Biochemist: How does a binder cover a sheet where greasy side chains lie among charged ones? The target is small ribosomal subunit protein bS6 from Chloroflexota, and the minibinder has 78 residues.

Target: MRTYEVVYIVQSDLDEEALTAFSERIQNVITANGGEIVKVDSMGRRRLAYPIQKRQAGYYMLMHARMERPAILEMERALRLSEDVLRYIVVRLDEVEPVEESVGEPVEEPFEAPVIEEPEESSEVAEEE

Starting binder: MEELKKYLREREEEEKALLVKDEKTGYYRFYFEVDEEEIKKRFGKKIPDPGLMYAVGGAKTKEEIIEKAAELLNKILQ

Modelled complex:
Amino acid sequence: MRTYEVVYIVQSDLDEEALTAFSERIQNVITANGGEIVKVDSMGRRRLAYPIQKRQAGYYMLMHARMERPAILEMERALRLSEDVLRYIVVRLDEVEPVEESVGEPVEEPFEAPVIEEPEESSEVAEEE
Amino acid sequence: MEELKKYLREREEEEKALLVKDEKTGYYRFYFEVDEEEIKKRFGKKIPDPGLMYAVGGAKTKEEIIEKAAELLNKILQ
Repeated sequence: MRTYEVVYIVQSDLDEEALTAFSERIQNVITANGGEIVKVDSMGRRRLAYPIQKRQAGYYMLMHARMERPAILEMERALRLSEDVLRYIVVRLDEVEPVEESVGEPVEEPFEAPVIEEPEESSEVAEEE
Repeated sequence: MEELKKYLREREEEEKALLVKDEKTGYYRFYFEVDEEEIKKRFGKKIPDPGLMYAVGGAKTKEEIIEKAAELLNKILQ
């Protein structure tokens, strides 16, 4: 089993109780599939680099979990299916070797691509050209 | 390269990115997103898959982790 760092951004519409409940649900998915939770931190509300679904901010959640592939797949599935998760990234941690680089999409398949919910972007305000 | 590092420092300072220090190893990890429009305007480059979050690690100082993030971003930009 390897330790993973999972960072995900939850829309800021959720209050603290909803954030906690969502976090617990993700943790339960992990443990139900043979994983172990090591650590969970709320990194607080932060501005997004650009608007996601018309939101300028989201809550960053950070979690460490020991997982095998089944738990990883089910966790990623739960994150992708949730309408409250704007983005996530899963980084494998080694005890001695630091992570070099990672890109934050699911490695298995781009399941979420069409449902990021590009909101009705303001296409009516598209550049005049 | 200095321009990419400046961009990334701005993101971290404005709390638009997440810098984490691993207390067990002492290494930093840096999670960031890039603004497609700003990258296009500032660097004349394109991001192949907008909307991703990126991560870099393996650095013991904040300056090193920013440099690694700039190197990654430089490889991504088209």

Structural biologist: It has to bury hydrocarbon without stranding charges. Initially, binder Leu18, Tyr31 and Met53 cover the sheet, while binder Arg29 pairs with target Glu5. All structures and binding outcomes here are computer predictions, with nothing measured.

Biochemist: What does K16D/D35L/G58L do to this starting parent?

Structural biologist: Computed binding goes down sharply. In the parent, binder Lys16 lies against target Arg47 and Ala49, binder Asp35 meets target Tyr50, and binder Gly58 grazes target Pro98 and Val99. The variant cannot be placed reliably, so the cause is unclear.

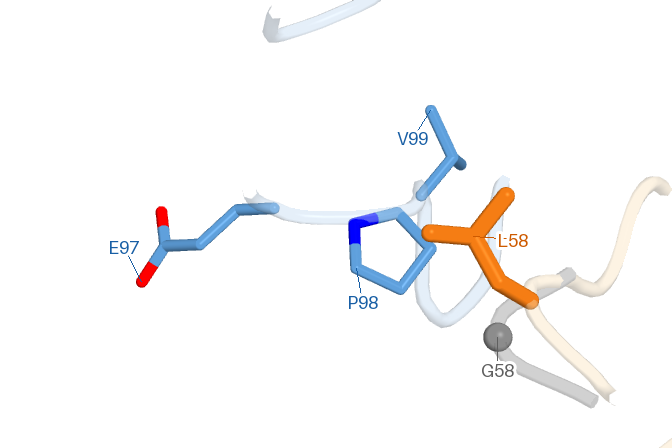
G58L is overlaid on the parent's pose near target Glu97, Pro98 and Val99, with the old residue gray, the new orange and the target blue. Each close-up shows one of several predicted models, with close polar atoms joined by dashes; the discussion ignores those that don't recur across predictions.

Biochemist: And E15D/T25Q/V56L?

Structural biologist: Predicted binding is weaker. Binder Glu15 originally brushes target Arg46 and Arg47, binder Val56 skims target Val99 through Glu101, and binder Thr25 has no lasting partner. With no trustworthy new pose, these light contacts explain little.

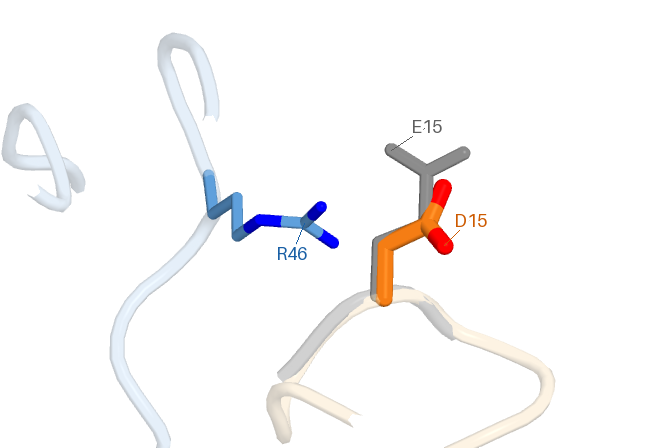
E15D is overlaid on the parent's pose beside target Arg46.

Biochemist: What about E14L/Y27R/L52F?

Structural biologist: The modelled interaction gets weaker. Beforehand, binder Glu14 grazes target Arg47, binder Tyr27 rests on target Pro98, and binder Leu52 meets target Val103 and Glu105. Where their replacements sit is uncertain.

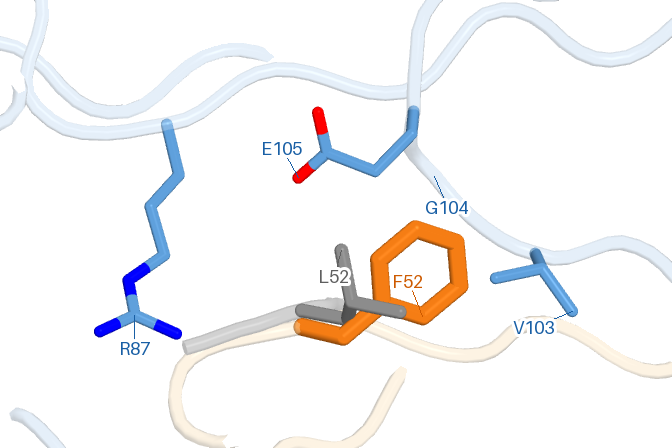
L52F is overlaid on the parent's pose near target Arg87, Val103 and Glu105.

Biochemist: How does E14Q/K16P/E33A fare?

Structural biologist: Computed binding is about the same, so the parent stays. Binder Pro16 gives up lysine's contacts with target Arg47 and Ala49, and binder Ala33 no longer reaches target Tyr50. Those loop contacts appear dispensable in this combination.

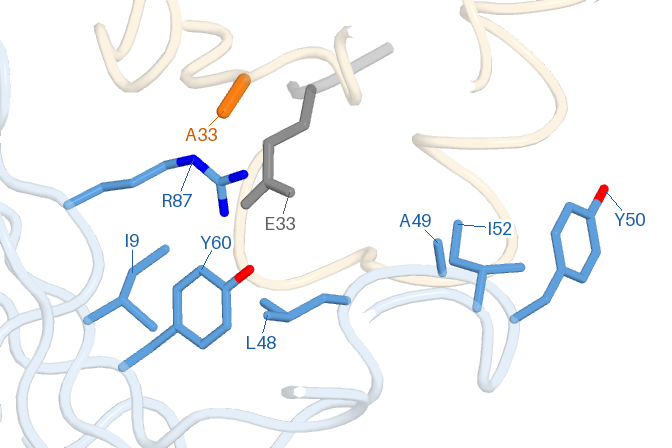
E33A is shown with target Ile9, Tyr50, Ile52 and Arg87.

Biochemist: What happens with E33M/L52K/L72K?

Structural biologist: Predicted binding is stronger, and this design becomes the parent. Where binder Glu33 meets only target Tyr50, methionine also reaches target Ile9, Ile52 and Arg87. A flexible, uncharged chain plausibly suits that largely greasy patch. However, both new lysines lose the leucines' packing, the pose moves, and the backbone of binder Ala17 gains a hydrogen bond to target Arg46, so methionine cannot take sole credit.

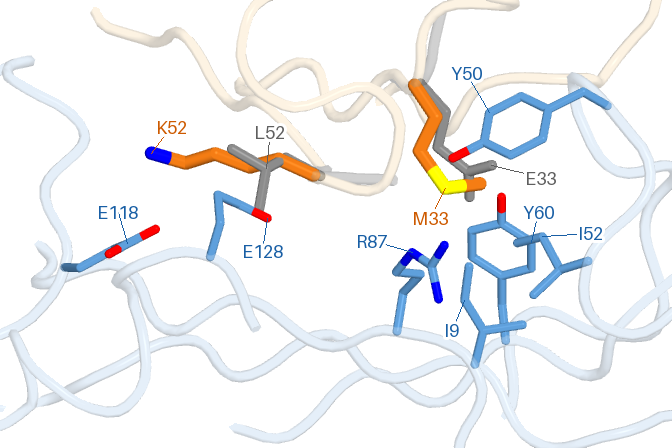
E33M and L52K appear near target Ile9, Tyr50, Ile52 and Arg87, with the old binder overlaid on the new pose.

Biochemist: And R11N/D35S/K52A?

Structural biologist: Computed binding goes up, and all three substitutions carry forward. Binder Asn11, in the first helix, now brushes target Ala49; binder Ser35 keeps aspartate's contact with target Tyr50; binder Ala52 has no steady partner. A neutral serine may be easier to shield from water, but the pose shifts and the contacts offer no clear explanation.

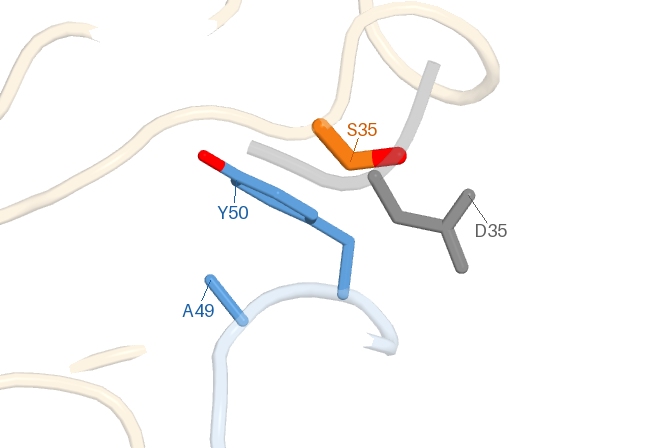
D35S is shown beside target Ala49 and Tyr50.

Biochemist: What does I76L do alone?

Structural biologist: The modelled interaction is essentially unchanged, and the parent stays. Neither isomer, in the binder's third helix, consistently reaches the target.

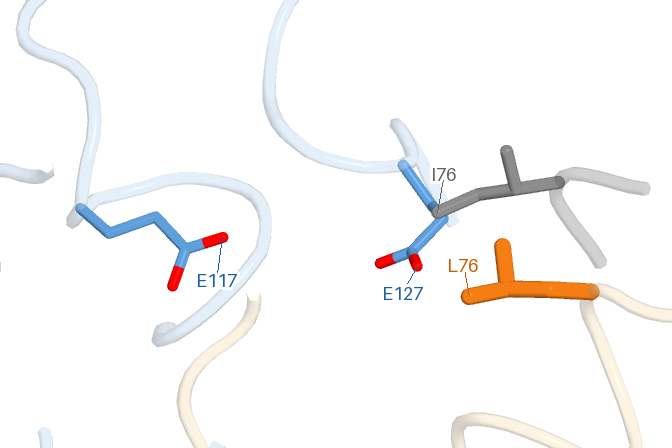
I76L is shown with target Glu117 and Glu127.

Biochemist: How about K16R/D22E/I76V?

Structural biologist: Predicted binding holds level, so none is kept. Binder Arg16 hydrogen-bonds to the backbone of target Leu48 but, like lysine, sits near positive target Arg47. Binder Glu22 approaches another like charge, target Glu97, while binder Val76 stays off the interface. Gains and costs may cancel.

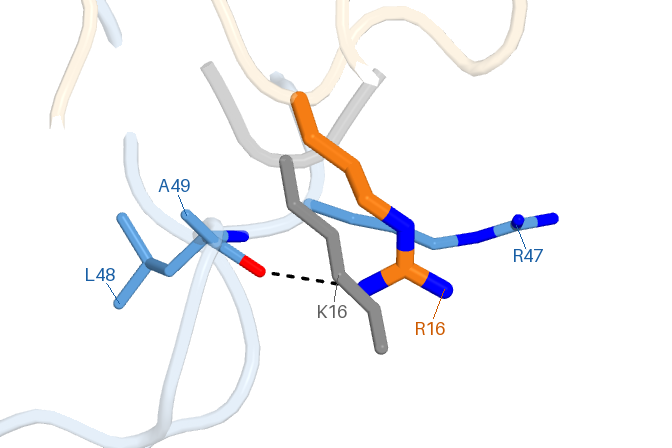
K16R is shown with target Arg47, Leu48 and Ala49.

Biochemist: And K16R/L18D/A55V?

Structural biologist: This is expected to be a much weaker binder. The parent's Leu18, on its first strand, covers target Val7, Met43 and Tyr60, where burying a carboxylate should be costly. Binder Arg16 is tolerated in the previous design, making aspartate a likelier suspect, though A55V may contribute and no dependable pose emerges.

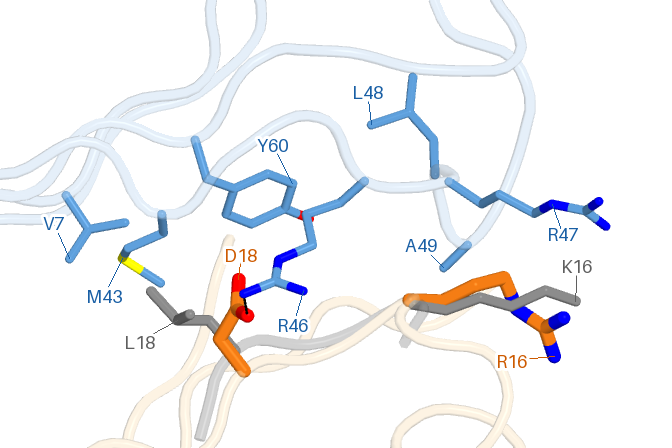
L18D and K16R are shown with target Val7, Met43, Arg47 and Tyr60.

Biochemist: What comes of D22S/Y27W/K72L?

Structural biologist: Computed binding hardly moves, and the parent remains. Binder Trp27 loses tyrosine's contacts with target Glu97 and Pro98, and the shifted pose breaks the salt bridge from binder Arg29 to target Glu97. The other substituted positions have no steady partners, so why these losses are tolerated is unclear.

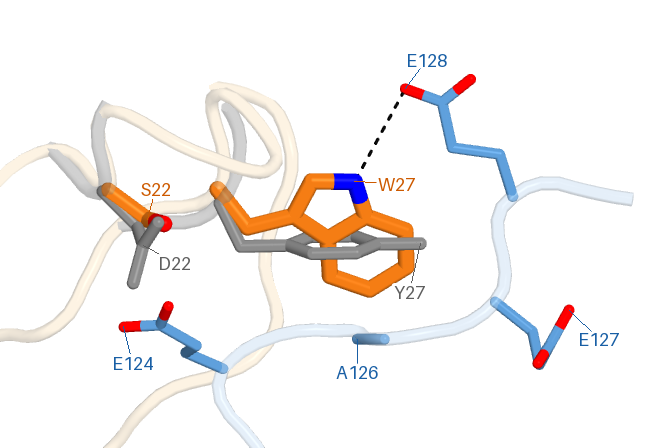
Y27W and D22S appear with target Glu124, Ala126, Glu127 and Glu128, with the old binder overlaid on the new pose.

Biochemist: What about L18V/D22E/D49E?

Structural biologist: That combination is computed to be unfavorable. Binder Val18 touches target Arg46 and Tyr60 but loses target Val7 and Met43, suggesting that it is too short. Binder Glu22 also nears target Glu97, and binder Pro50 loses its backbone hydrogen bond to target Tyr50, so blame may be shared.

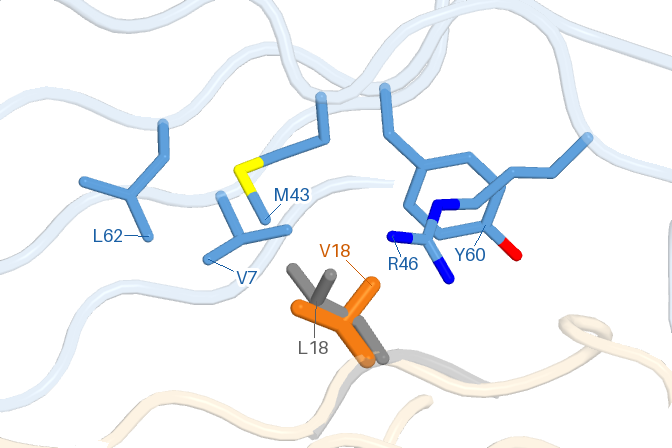
L18V is shown with target Val7, Met43, Arg46 and Tyr60.

Biochemist: How does K16F/G51E/Y54F compare?

Structural biologist: The modelled interaction gets far weaker. Yet binder Phe16 retains contact with target Arg47 through Ala49, binder Glu51 keeps glycine's backbone hydrogen bond to target Arg87 and adds packing there, and binder Phe54 still grazes target Ile89. These contacts do not account for the drop.

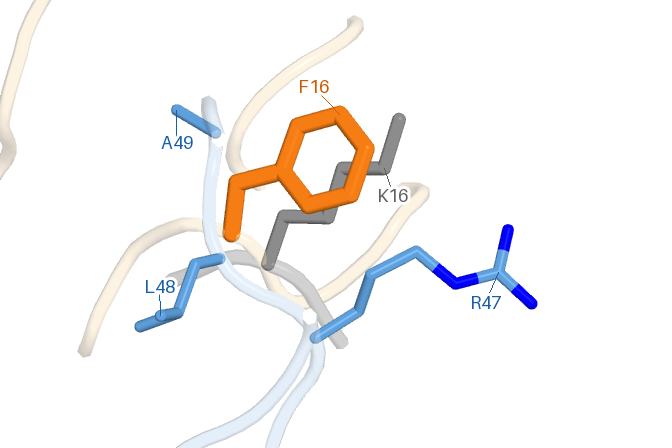
K16F is shown beside target Arg47, Leu48 and Ala49.

Biochemist: And L18F/Y27L/Y54V?

Structural biologist: Predicted binding is weaker. Binder Phe18 meets the same residues as leucine, but binder Leu27 loses target Glu97 and Pro98. As the pose moves, binder Ala17 loses its hydrogen bond and binder Arg29 some packing, despite new contacts elsewhere. The bulkier ring might displace the binder, though its effect is not isolated.

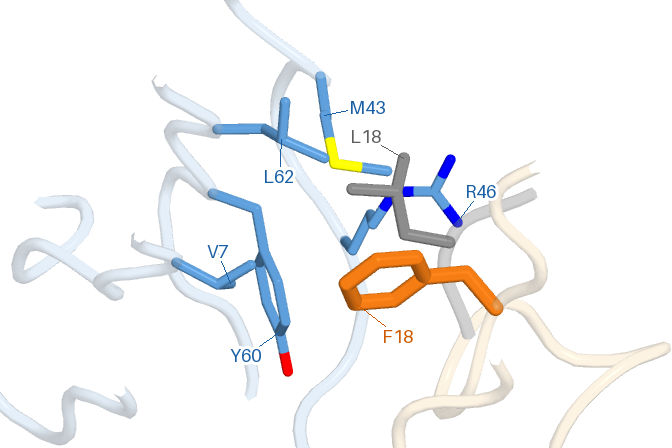
L18F is shown with target Val7, Met43, Tyr60 and Leu62.

Biochemist: What does N11Q/R29K/M53V do?

Structural biologist: Computed binding goes down steeply. Binder Arg29, on the second strand, forms salt bridges with target Glu5 and Glu97; lysine keeps the charge but makes neither. Arginine's broad, branched tip may be what spans those acids. Binder Val53 also loses methionine's contact with target Ile9, another possible cost.

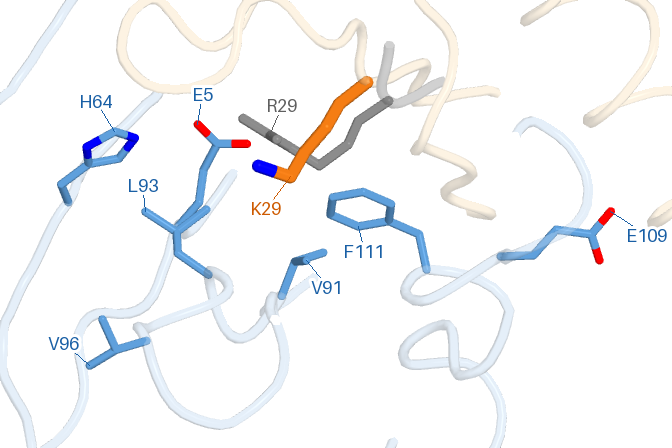
R29K is shown with target Glu5, Val91, Leu93 and Val96.

Biochemist: What about D22N alone?

Structural biologist: The modelled interaction gets stronger, making this the new parent. Binder Asp22, on the first strand, has no steady partner, whereas asparagine lies against target Glu97 and hydrogen-bonds to it. The amide probably helps by offering a donor without a negative charge; neither serine nor glutamate makes that bond. The pose also adjusts, bringing binder Leu18 against target Arg46 and binder Met53 against target Arg87 and Tyr88.

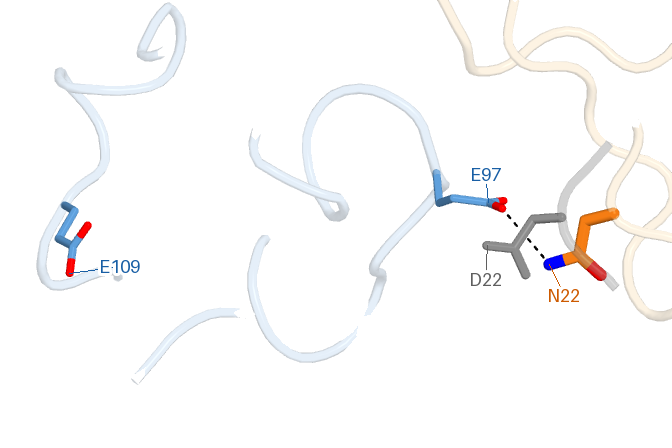
D22N is shown with target Glu97 and Glu109.

Biochemist: And R29Y?

Structural biologist: Predicted binding is much weaker, so arginine stays. Binder Tyr29 rests against target Val91 and Leu93 but forfeits the salt bridges to target Glu5 and Glu97. This lone substitution suggests that aromatic packing cannot replace that charge pairing.

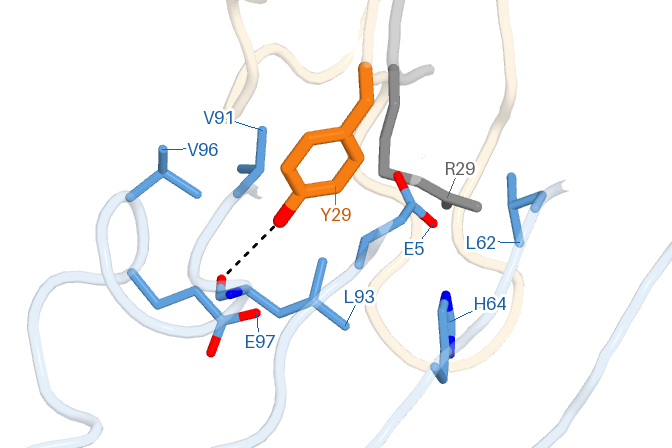
R29Y is shown with target Glu5, Val91, Leu93 and Glu97.

Biochemist: Where does that leave the binder?

Structural biologist: The best design overall carries R11N/D22N/E33M/D35S/L52A/L72K and is expected to be a far stronger binder than the start.

Final binder: MEELKKYLRENEEEEKALLVKNEKTGYYRFYFMVSEEEIKKRFGKKIPDPGAMYAVGGAKTKEEIIEKAAEKLNKILQ

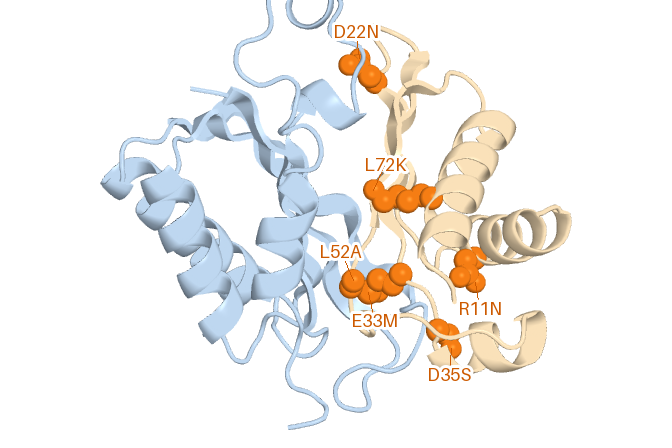
The final complex shows the target in pale blue, the binder in pale orange and side chains differing from the start as orange spheres.

Biochemist: What does this target want from a binder?

Structural biologist: The predictions favor a hydrophobic center with matched polar edges. Single substitutions give the clearest support to binder Arg29, bridging target Glu5 and Glu97, and binder Asn22, offering a neutral amide to target Glu97.

Combined substitutions suggest a medium-sized aliphatic residue, binder Leu18, over target Val7, Met43 and Tyr60. They also point to flexible hydrophobic chains, binder Met33 and Met53, around target Ile9 and Arg87. Binder Tyr31 covers the sheet and hydrogen-bonds to target Glu5, though it is never varied.

The predictions argue against replacing binder Arg29, even with lysine, and more tentatively against charging, shortening or enlarging binder Leu18.